Client: The target is the coat protein of Jupbevirus, and my binder is a nanobody. Where does it sit?

Target sequence: MAIANVVIADATPVTPVNHTFVPIADGKNMRWINDTGAQTLAGQETLAVDVNRSVNAKEPHTSSLKIYDPVEILGVGGTYAVDHSCSSDVRFKFATNSTAQERLNQVRMTKNALTALETYLSGPIPWL

Starting nanobody: QVQLVESGGGLVQTGGSLRLSCAASGRTISDYAMGWFRQAPGKEREFVSSINWEGTVMFYANSVKGRFTISRDNAKNTVYLQMNSLKAEDTAVYYCAAAEEFDLGKGDPEDFDYWGQGTQVTVSS

Modelled complex:
């Protein structure tokens, strides 16, 4: 079976908004899009997961997670364009001889750190 | 160890709605990823939906996308499946499942450690 649709809630105050990502590619380069409310292809949200396993002892195994969240605006001429965007890119590098538990621990510690530091990471202005 | 009991199944006409509940006991579900699977007679158990510990990431099989909604209420130790726009192909025994580790997007039954006994859903035209 193809990979599942993913619904991710955001942090909108009072009622979080759900973002629905529909898979468009699976395998080691997994891709999802969210076209809800998107007026152009460039305005679609994307979710990407890449997994690379190295056979070379000098190159690490890698995994990455990327989220791209564009915001569209209607221009004077009546056409939509991307006005701005936010994105995240989380990359893991694992030694070629790492164990499955070591790799899981690396990912889990990152998840826990993001939870604990969410306010600092999203703060409006670091020096204000 | 957690015990899971499904309820809310029954007979409904095509286009109708049902809400399934999965009550947990023995342990709080706040420590578990939760999922729904279904099995039609003579077929293998099929992934329907899952939800992470926090309730912030949900997965849906393509066959139920836009029609079914998974949710959890950790205070009531219960997970729900709201099933709308039901079709004859949704007829199955629905099982609730819990996992100590969550493997996103794949819906493999072997990733789930604990299972309920199931509740029958029958959709008639």

Consultant: It lies along a strand near the target's N-terminus. With each chain numbered sequentially, binder Thr56 and Met58 in CDR2 and framework Tyr60 form backbone hydrogen bonds with target Ala9, Val7 and Asn5 respectively, like neighbouring strands in a sheet. However believable, all the structures and binding effects here are computed, not measured.

Client: What does serine in place of the binder's Glu54 do?

Consultant: This CDR2 glutamate only grazes target Lys111. The mutant ranks worse than the starting design. It has no reliable pose, but losing a negative charge near that lysine may be the cause.

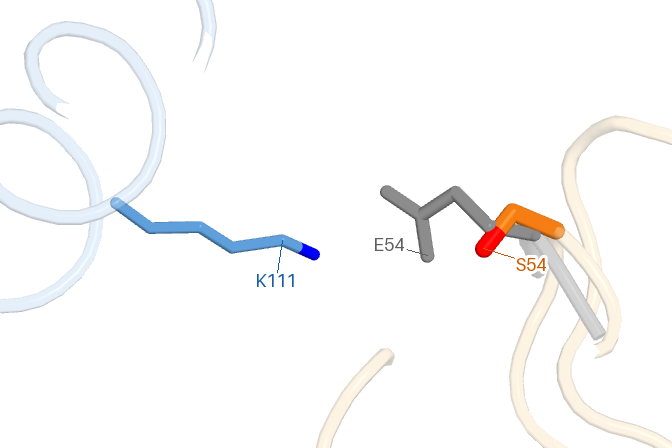
Serine in place of Glu54, overlaid on the earlier pose near target Lys111, with the old side chain gray, the new one orange and the target blue. Each close-up shows one of several predicted models, with close polar atoms joined by dashes; only those that persist from model to model count as bonds in the text.

Client: And phenylalanine in place of Val57, with asparagine in place of Phe59?

Consultant: Both are in CDR2, where Val57 rests on target Ile8 and Phe59 on target Ala4 and Val6. The result is a poorer predicted binder than the start. It cannot be placed with confidence. Asparagine may give up nonpolar packing, or the new ring may crowd the strand.

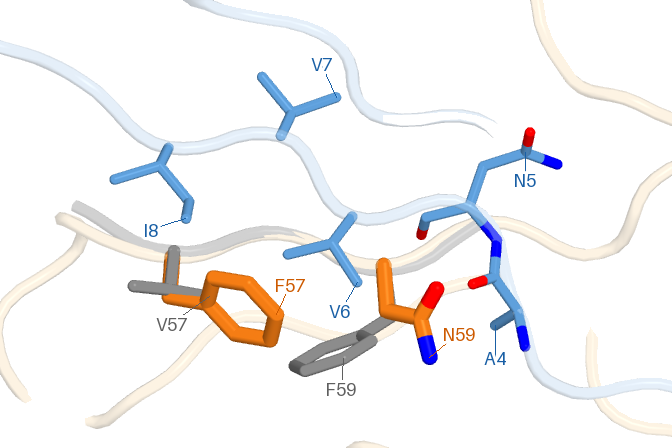
Phenylalanine at 57 and asparagine at 59, overlaid on the earlier pose along target Ala4 to Ile8.

Client: What about serine in place of Thr56 and arginine in place of Phe59?

Consultant: Thr56 pairs with the backbone of target Ala9, while Phe59 covers target Ala4 and Val6. Together the mutations are predicted to destabilize the complex, and no dependable pose emerges. A charge probably suits that nonpolar patch poorly, though serine may share the blame.

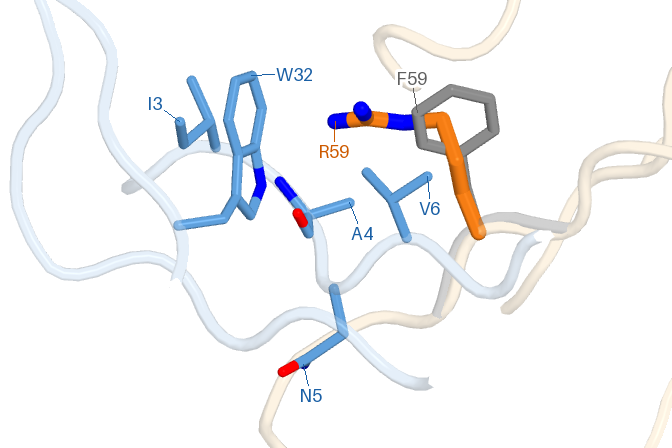
Arginine in place of Phe59, overlaid on the earlier pose near target Ile3 to Val6 and Trp32.

Client: How does serine in place of Met58 fare?

Consultant: Met58 meets target Val7 through both backbone bonding and packing. Serine ranks worse than the start, with an uncertain pose. It could make the same backbone bond, so the long nonpolar side chain is probably what is missed.

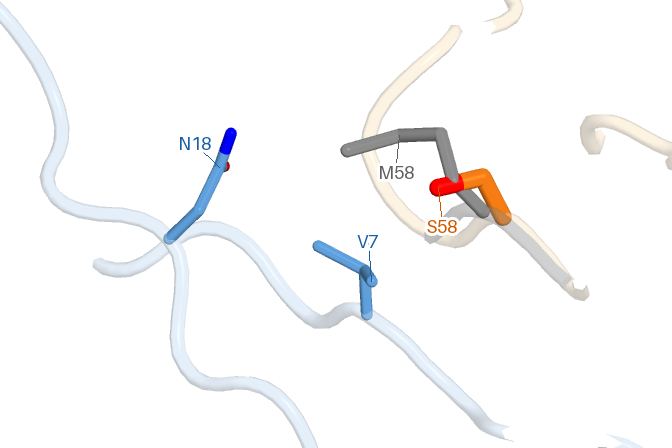
Serine in place of Met58, with target Val7 and Asn18.

Client: Suppose we take asparagine in place of Thr56 and tyrosine in place of Phe59?

Consultant: These again are the partners of target Ala9 and of target Ala4 and Val6. The pair makes a poorer predicted binder, so the start remains the running best. There is no trustworthy pose, and this round cannot separate the mutations.

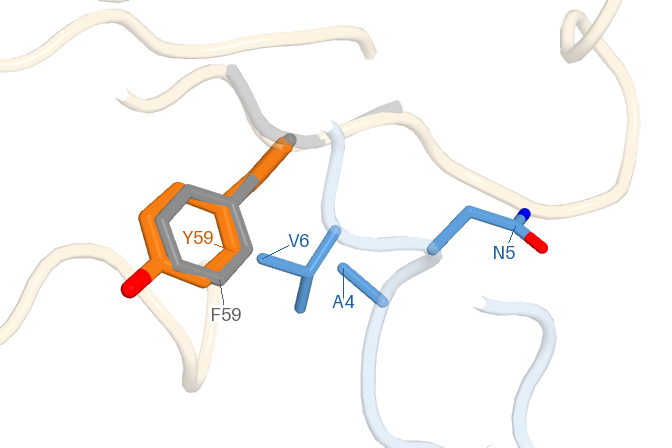
Tyrosine in place of Phe59 in the double mutant, with target Ala4, Asn5 and Val6.

Client: And tyrosine in place of Phe59 alone?

Consultant: That just adds a hydroxyl to the ring lying on target Ala4 and Val6. It ranks worse than the start. The pose is unresolved, but burying a polar group without a partner could explain the cost.

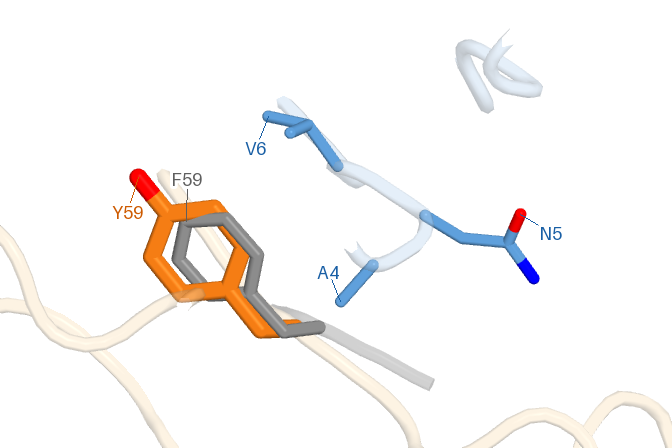
Tyrosine alone in place of Phe59, with target Ala4, Asn5 and Val6.

Client: What happens with phenylalanine in place of Gly105?

Consultant: This CDR3 glycine scarcely reaches target Ile3 and Ala4. The mutation is predicted to stabilize the complex, giving a new running best. The ring settles against target Ile3 and Met30, probably burying nonpolar surface that glycine leaves open.

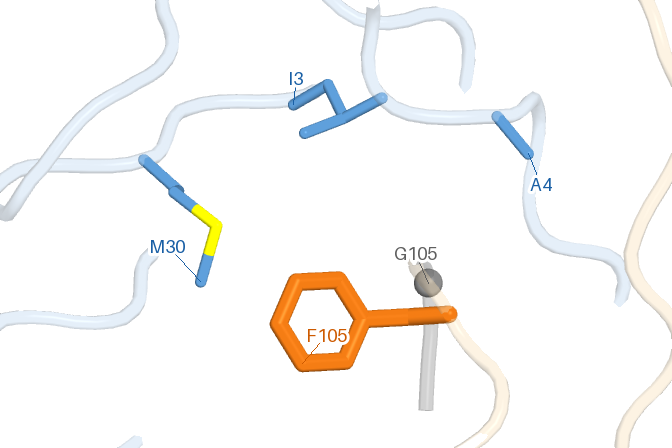
Phenylalanine in place of Gly105, with target Ile3, Ala4 and Met30.

Client: On that design, what about asparagine in place of Met58 and tryptophan in place of Phe102?

Consultant: Met58 holds target Val7, and Phe102 in CDR3 leans on target Arg108. This variant ranks far worse and is dropped. No reliable pose remains. Like serine, asparagine may sacrifice the packing at 58, but the bulkier tryptophan could also contribute.

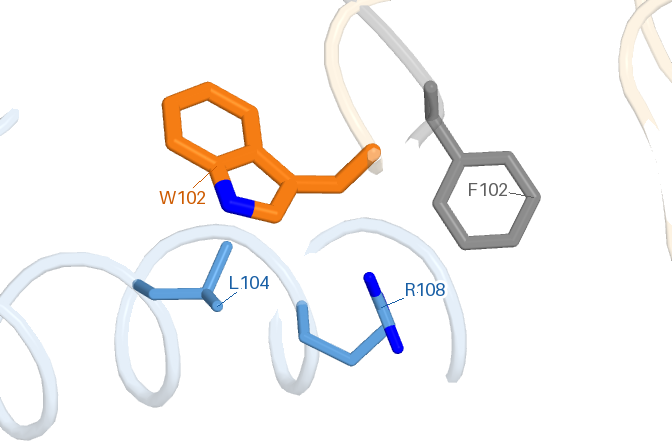
Tryptophan in place of Phe102, overlaid on the earlier pose near target Leu104 and Arg108.

Client: And lysine in place of Ala99, with glutamate in place of Phe102?

Consultant: Ala99, also in CDR3, has no lasting target contact, and Phe102 lies against target Arg108. This is a better predicted binder, so both mutations join the running best. Glu102 forms a salt bridge with Lys111 on a target helix, while Lys99 finds no steady partner. The charge pairing is the likely reason, although it is not tested alone.

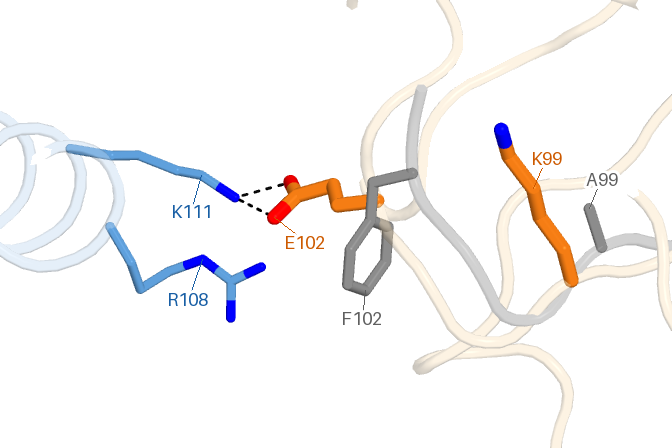
Glutamate at 102 and lysine at 99, with target Arg108 and Lys111.

Client: How about aspartate in place of Glu54 and tyrosine in place of Lys106?

Consultant: Glu54 brushes target Lys111, and Lys106 in CDR3 has no regular partner. The combination ranks worse than the running best. Asp54 loses the lysine contact, and Tyr106 only skims target Met1. Aspartate keeps the charge but may be too short, or the tyrosine may carry the cost.

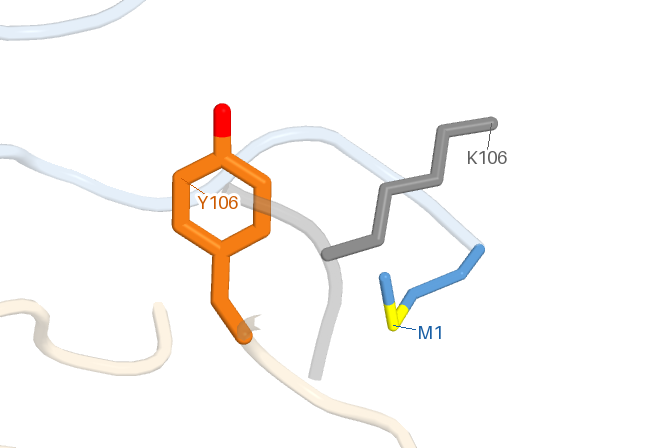
Tyrosine in place of Lys106, with target Met1.

Client: What does tyrosine in place of Thr56 do?

Consultant: Thr56 bonds backbone to backbone with target Ala9. Tyrosine is predicted to destabilize the complex. It keeps that bond and also lies against Ala9, so the contacts do not explain the loss.

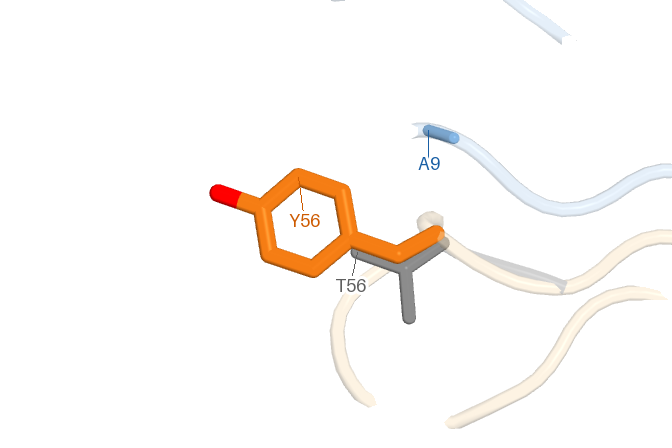
Tyrosine in place of Thr56, with target Ala9.

Client: And proline in place of Glu100?

Consultant: This CDR3 glutamate makes no consistent target contact. The ranking is essentially unchanged, and the running best stands. Proline makes none either, and the loop seems to tolerate its stiffer backbone.

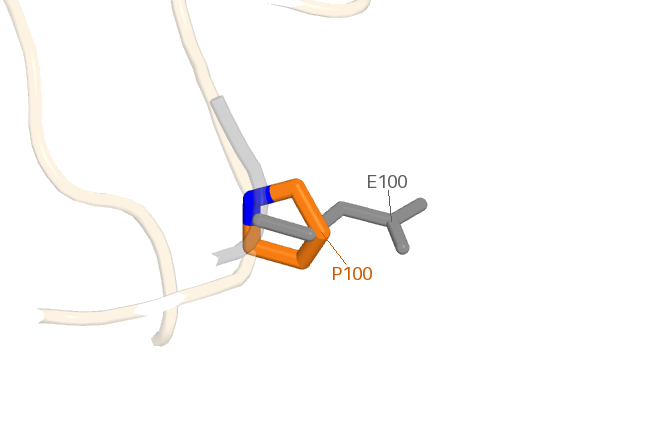
Proline in place of Glu100, with no target residue near enough to draw.

Client: What about alanine in place of Glu54?

Consultant: The glutamate has just that light touch on target Lys111. Alanine gives a far poorer predicted binder, without a credible pose. Taken with serine and aspartate, this suggests a long acidic side chain matters here, though so faint a contact hardly explains so large a loss.

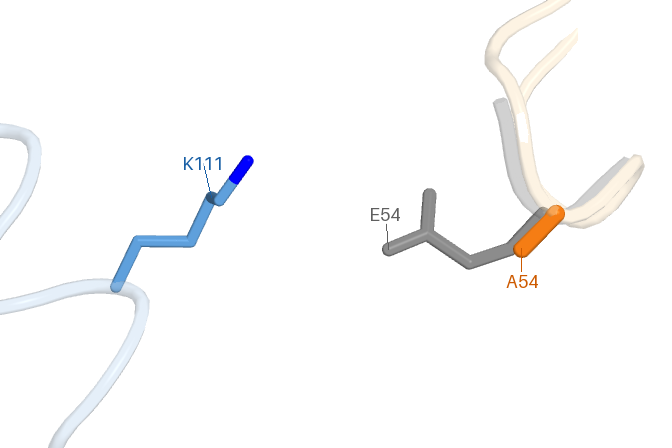
Alanine in place of Glu54, with target Lys111.

Client: How do glycine in place of Ala33 and leucine in place of Gly107 fare?

Consultant: Ala33 in CDR1 has no stable target contact, and Gly107 in CDR3 grazes target Met1. The variant ranks about level with the running best and is not kept. Gly33 stays unengaged, and Leu107 merely brushes target Met1 and Ala4, probably burying too little to matter.

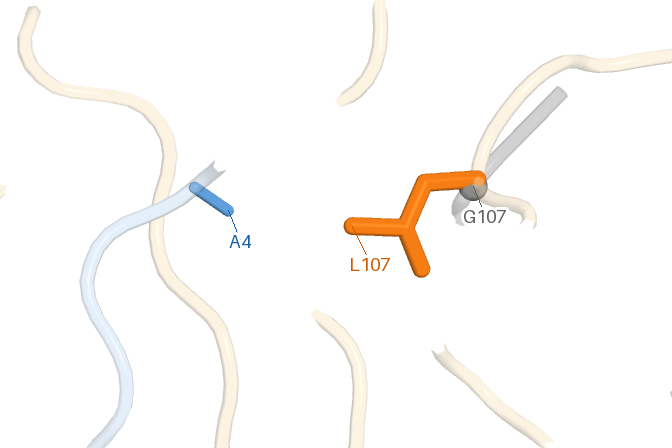
Leucine in place of Gly107, with target Ala4.

Client: And glutamate in place of Asp103, with tyrosine in place of Lys106?

Consultant: Neither original CDR3 residue holds the target steadily. The pair ranks worse. Yet Glu103 lies against target Lys111 and forms a salt bridge with it, and Tyr106 rests on target Met1, so the contacts leave the result unexplained. Glu103 might compete with the binder's Glu102, or Tyr106, present in an earlier losing round, might be unfavorable.

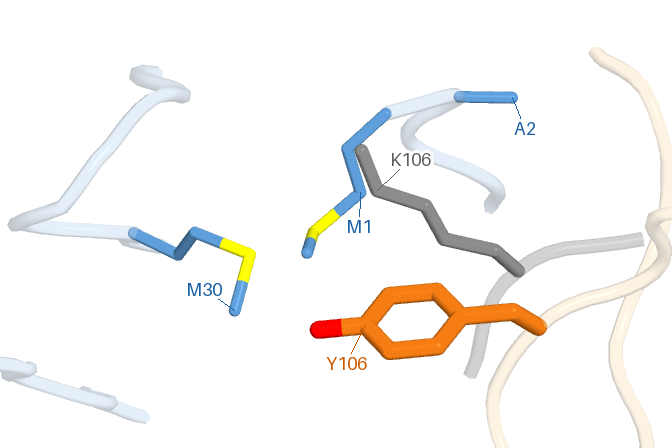
Tyrosine in place of Lys106, with target Met1, Ala2 and Met30.

Client: What about tyrosine in place of Gly107 and glutamine in place of Asp108?

Consultant: Both of these CDR3 residues lightly touch target Met1. Predicted binding is much the same, so neither mutation carries forward. Tyr107 hydrogen-bonds to the backbone of target Ala2 and covers target Ala4, while Gln108 has no lasting contact. A gain and a loss may cancel, or these contacts may be worth little.

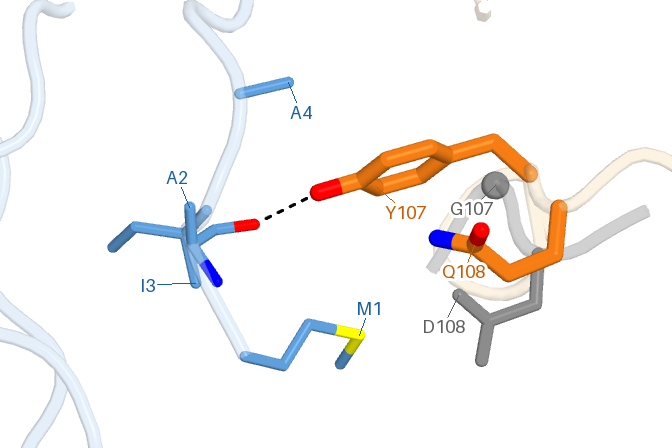
Tyrosine at 107 and glutamine at 108, with target Met1 to Ala4.

Client: And tryptophan in place of Phe59, with threonine in place of the binder's Asp111?

Consultant: Phe59 sits on target Ala4 and Val6, and Asp111 in CDR3 has no steady partner. This ranks better and becomes the running best. Trp59 keeps those contacts and reaches target Trp32, while Thr111 remains unengaged. A larger, mostly nonpolar ring plausibly fits where asparagine, arginine and tyrosine's hydroxyl do not, but removing the aspartate's charge may also help.

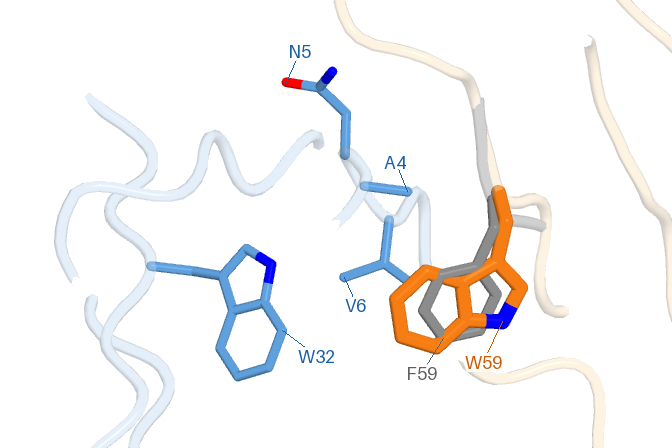
Tryptophan in place of Phe59, with target Ala4, Asn5, Val6 and Trp32.

Client: What happens with tyrosine in place of Thr56 and leucine in place of Gly107?

Consultant: Thr56 now nestles against target Ala9 as well as bonding to its backbone, and Gly107 has no persistent contact. The mutations are predicted to destabilize the complex. Tyr56 retains the Ala9 contacts, and Leu107 just reaches target Ala4. Earlier rounds point to the tyrosine, though the contacts do not show why.

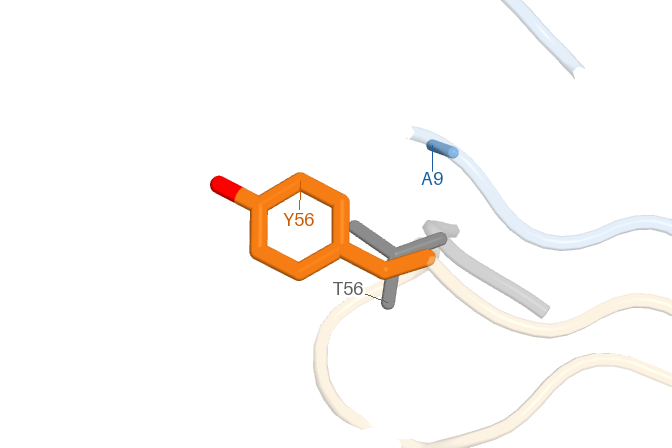
Tyrosine in place of Thr56 in the double mutant, with target Ala9.

Client: Which design is best overall?

Consultant: The one carrying Trp59, Lys99, Glu102, Phe105 and Thr111. It ranks far better than the start, with moderate confidence in its predicted interface.

Final nanobody: QVQLVESGGGLVQTGGSLRLSCAASGRTISDYAMGWFRQAPGKEREFVSSINWEGTVMWYANSVKGRFTISRDNAKNTVYLQMNSLKAEDTAVYYCAAKEEEDLFKGDPETFDYWGQGTQVTVSS

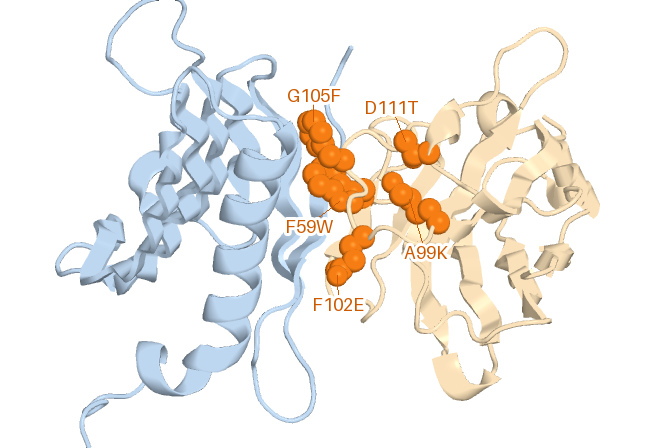
The whole final complex, with the target pale blue, the binder pale orange and side chains that differ from the start as orange spheres.

Client: So what does this target want from a binder?

Consultant: The predictions favor backbone pairing with its N-terminal strand through binder Thr56, Met58 and Tyr60, with framework Lys65 against target Asn5. Around that pairing they favor nonpolar bulk: Met58 on target Val7, Trp59 over target Ala4, Val6 and Trp32, and Phe105 against target Ile3, Met30 and, in the final design, Trp32. Near target Lys111 they favor glutamates at binder positions 54 and 102. Only the gain from Phe105 is isolated, since Trp59 and Glu102 each arrive with another mutation.

They argue against shortening or neutralizing the binder's Glu54, against tyrosine at 56, small polar residues at 58 and polar or charged tips at 59, and possibly against tyrosine at 106. Extra contacts with target Met1 and Ala2 come with no predicted gain.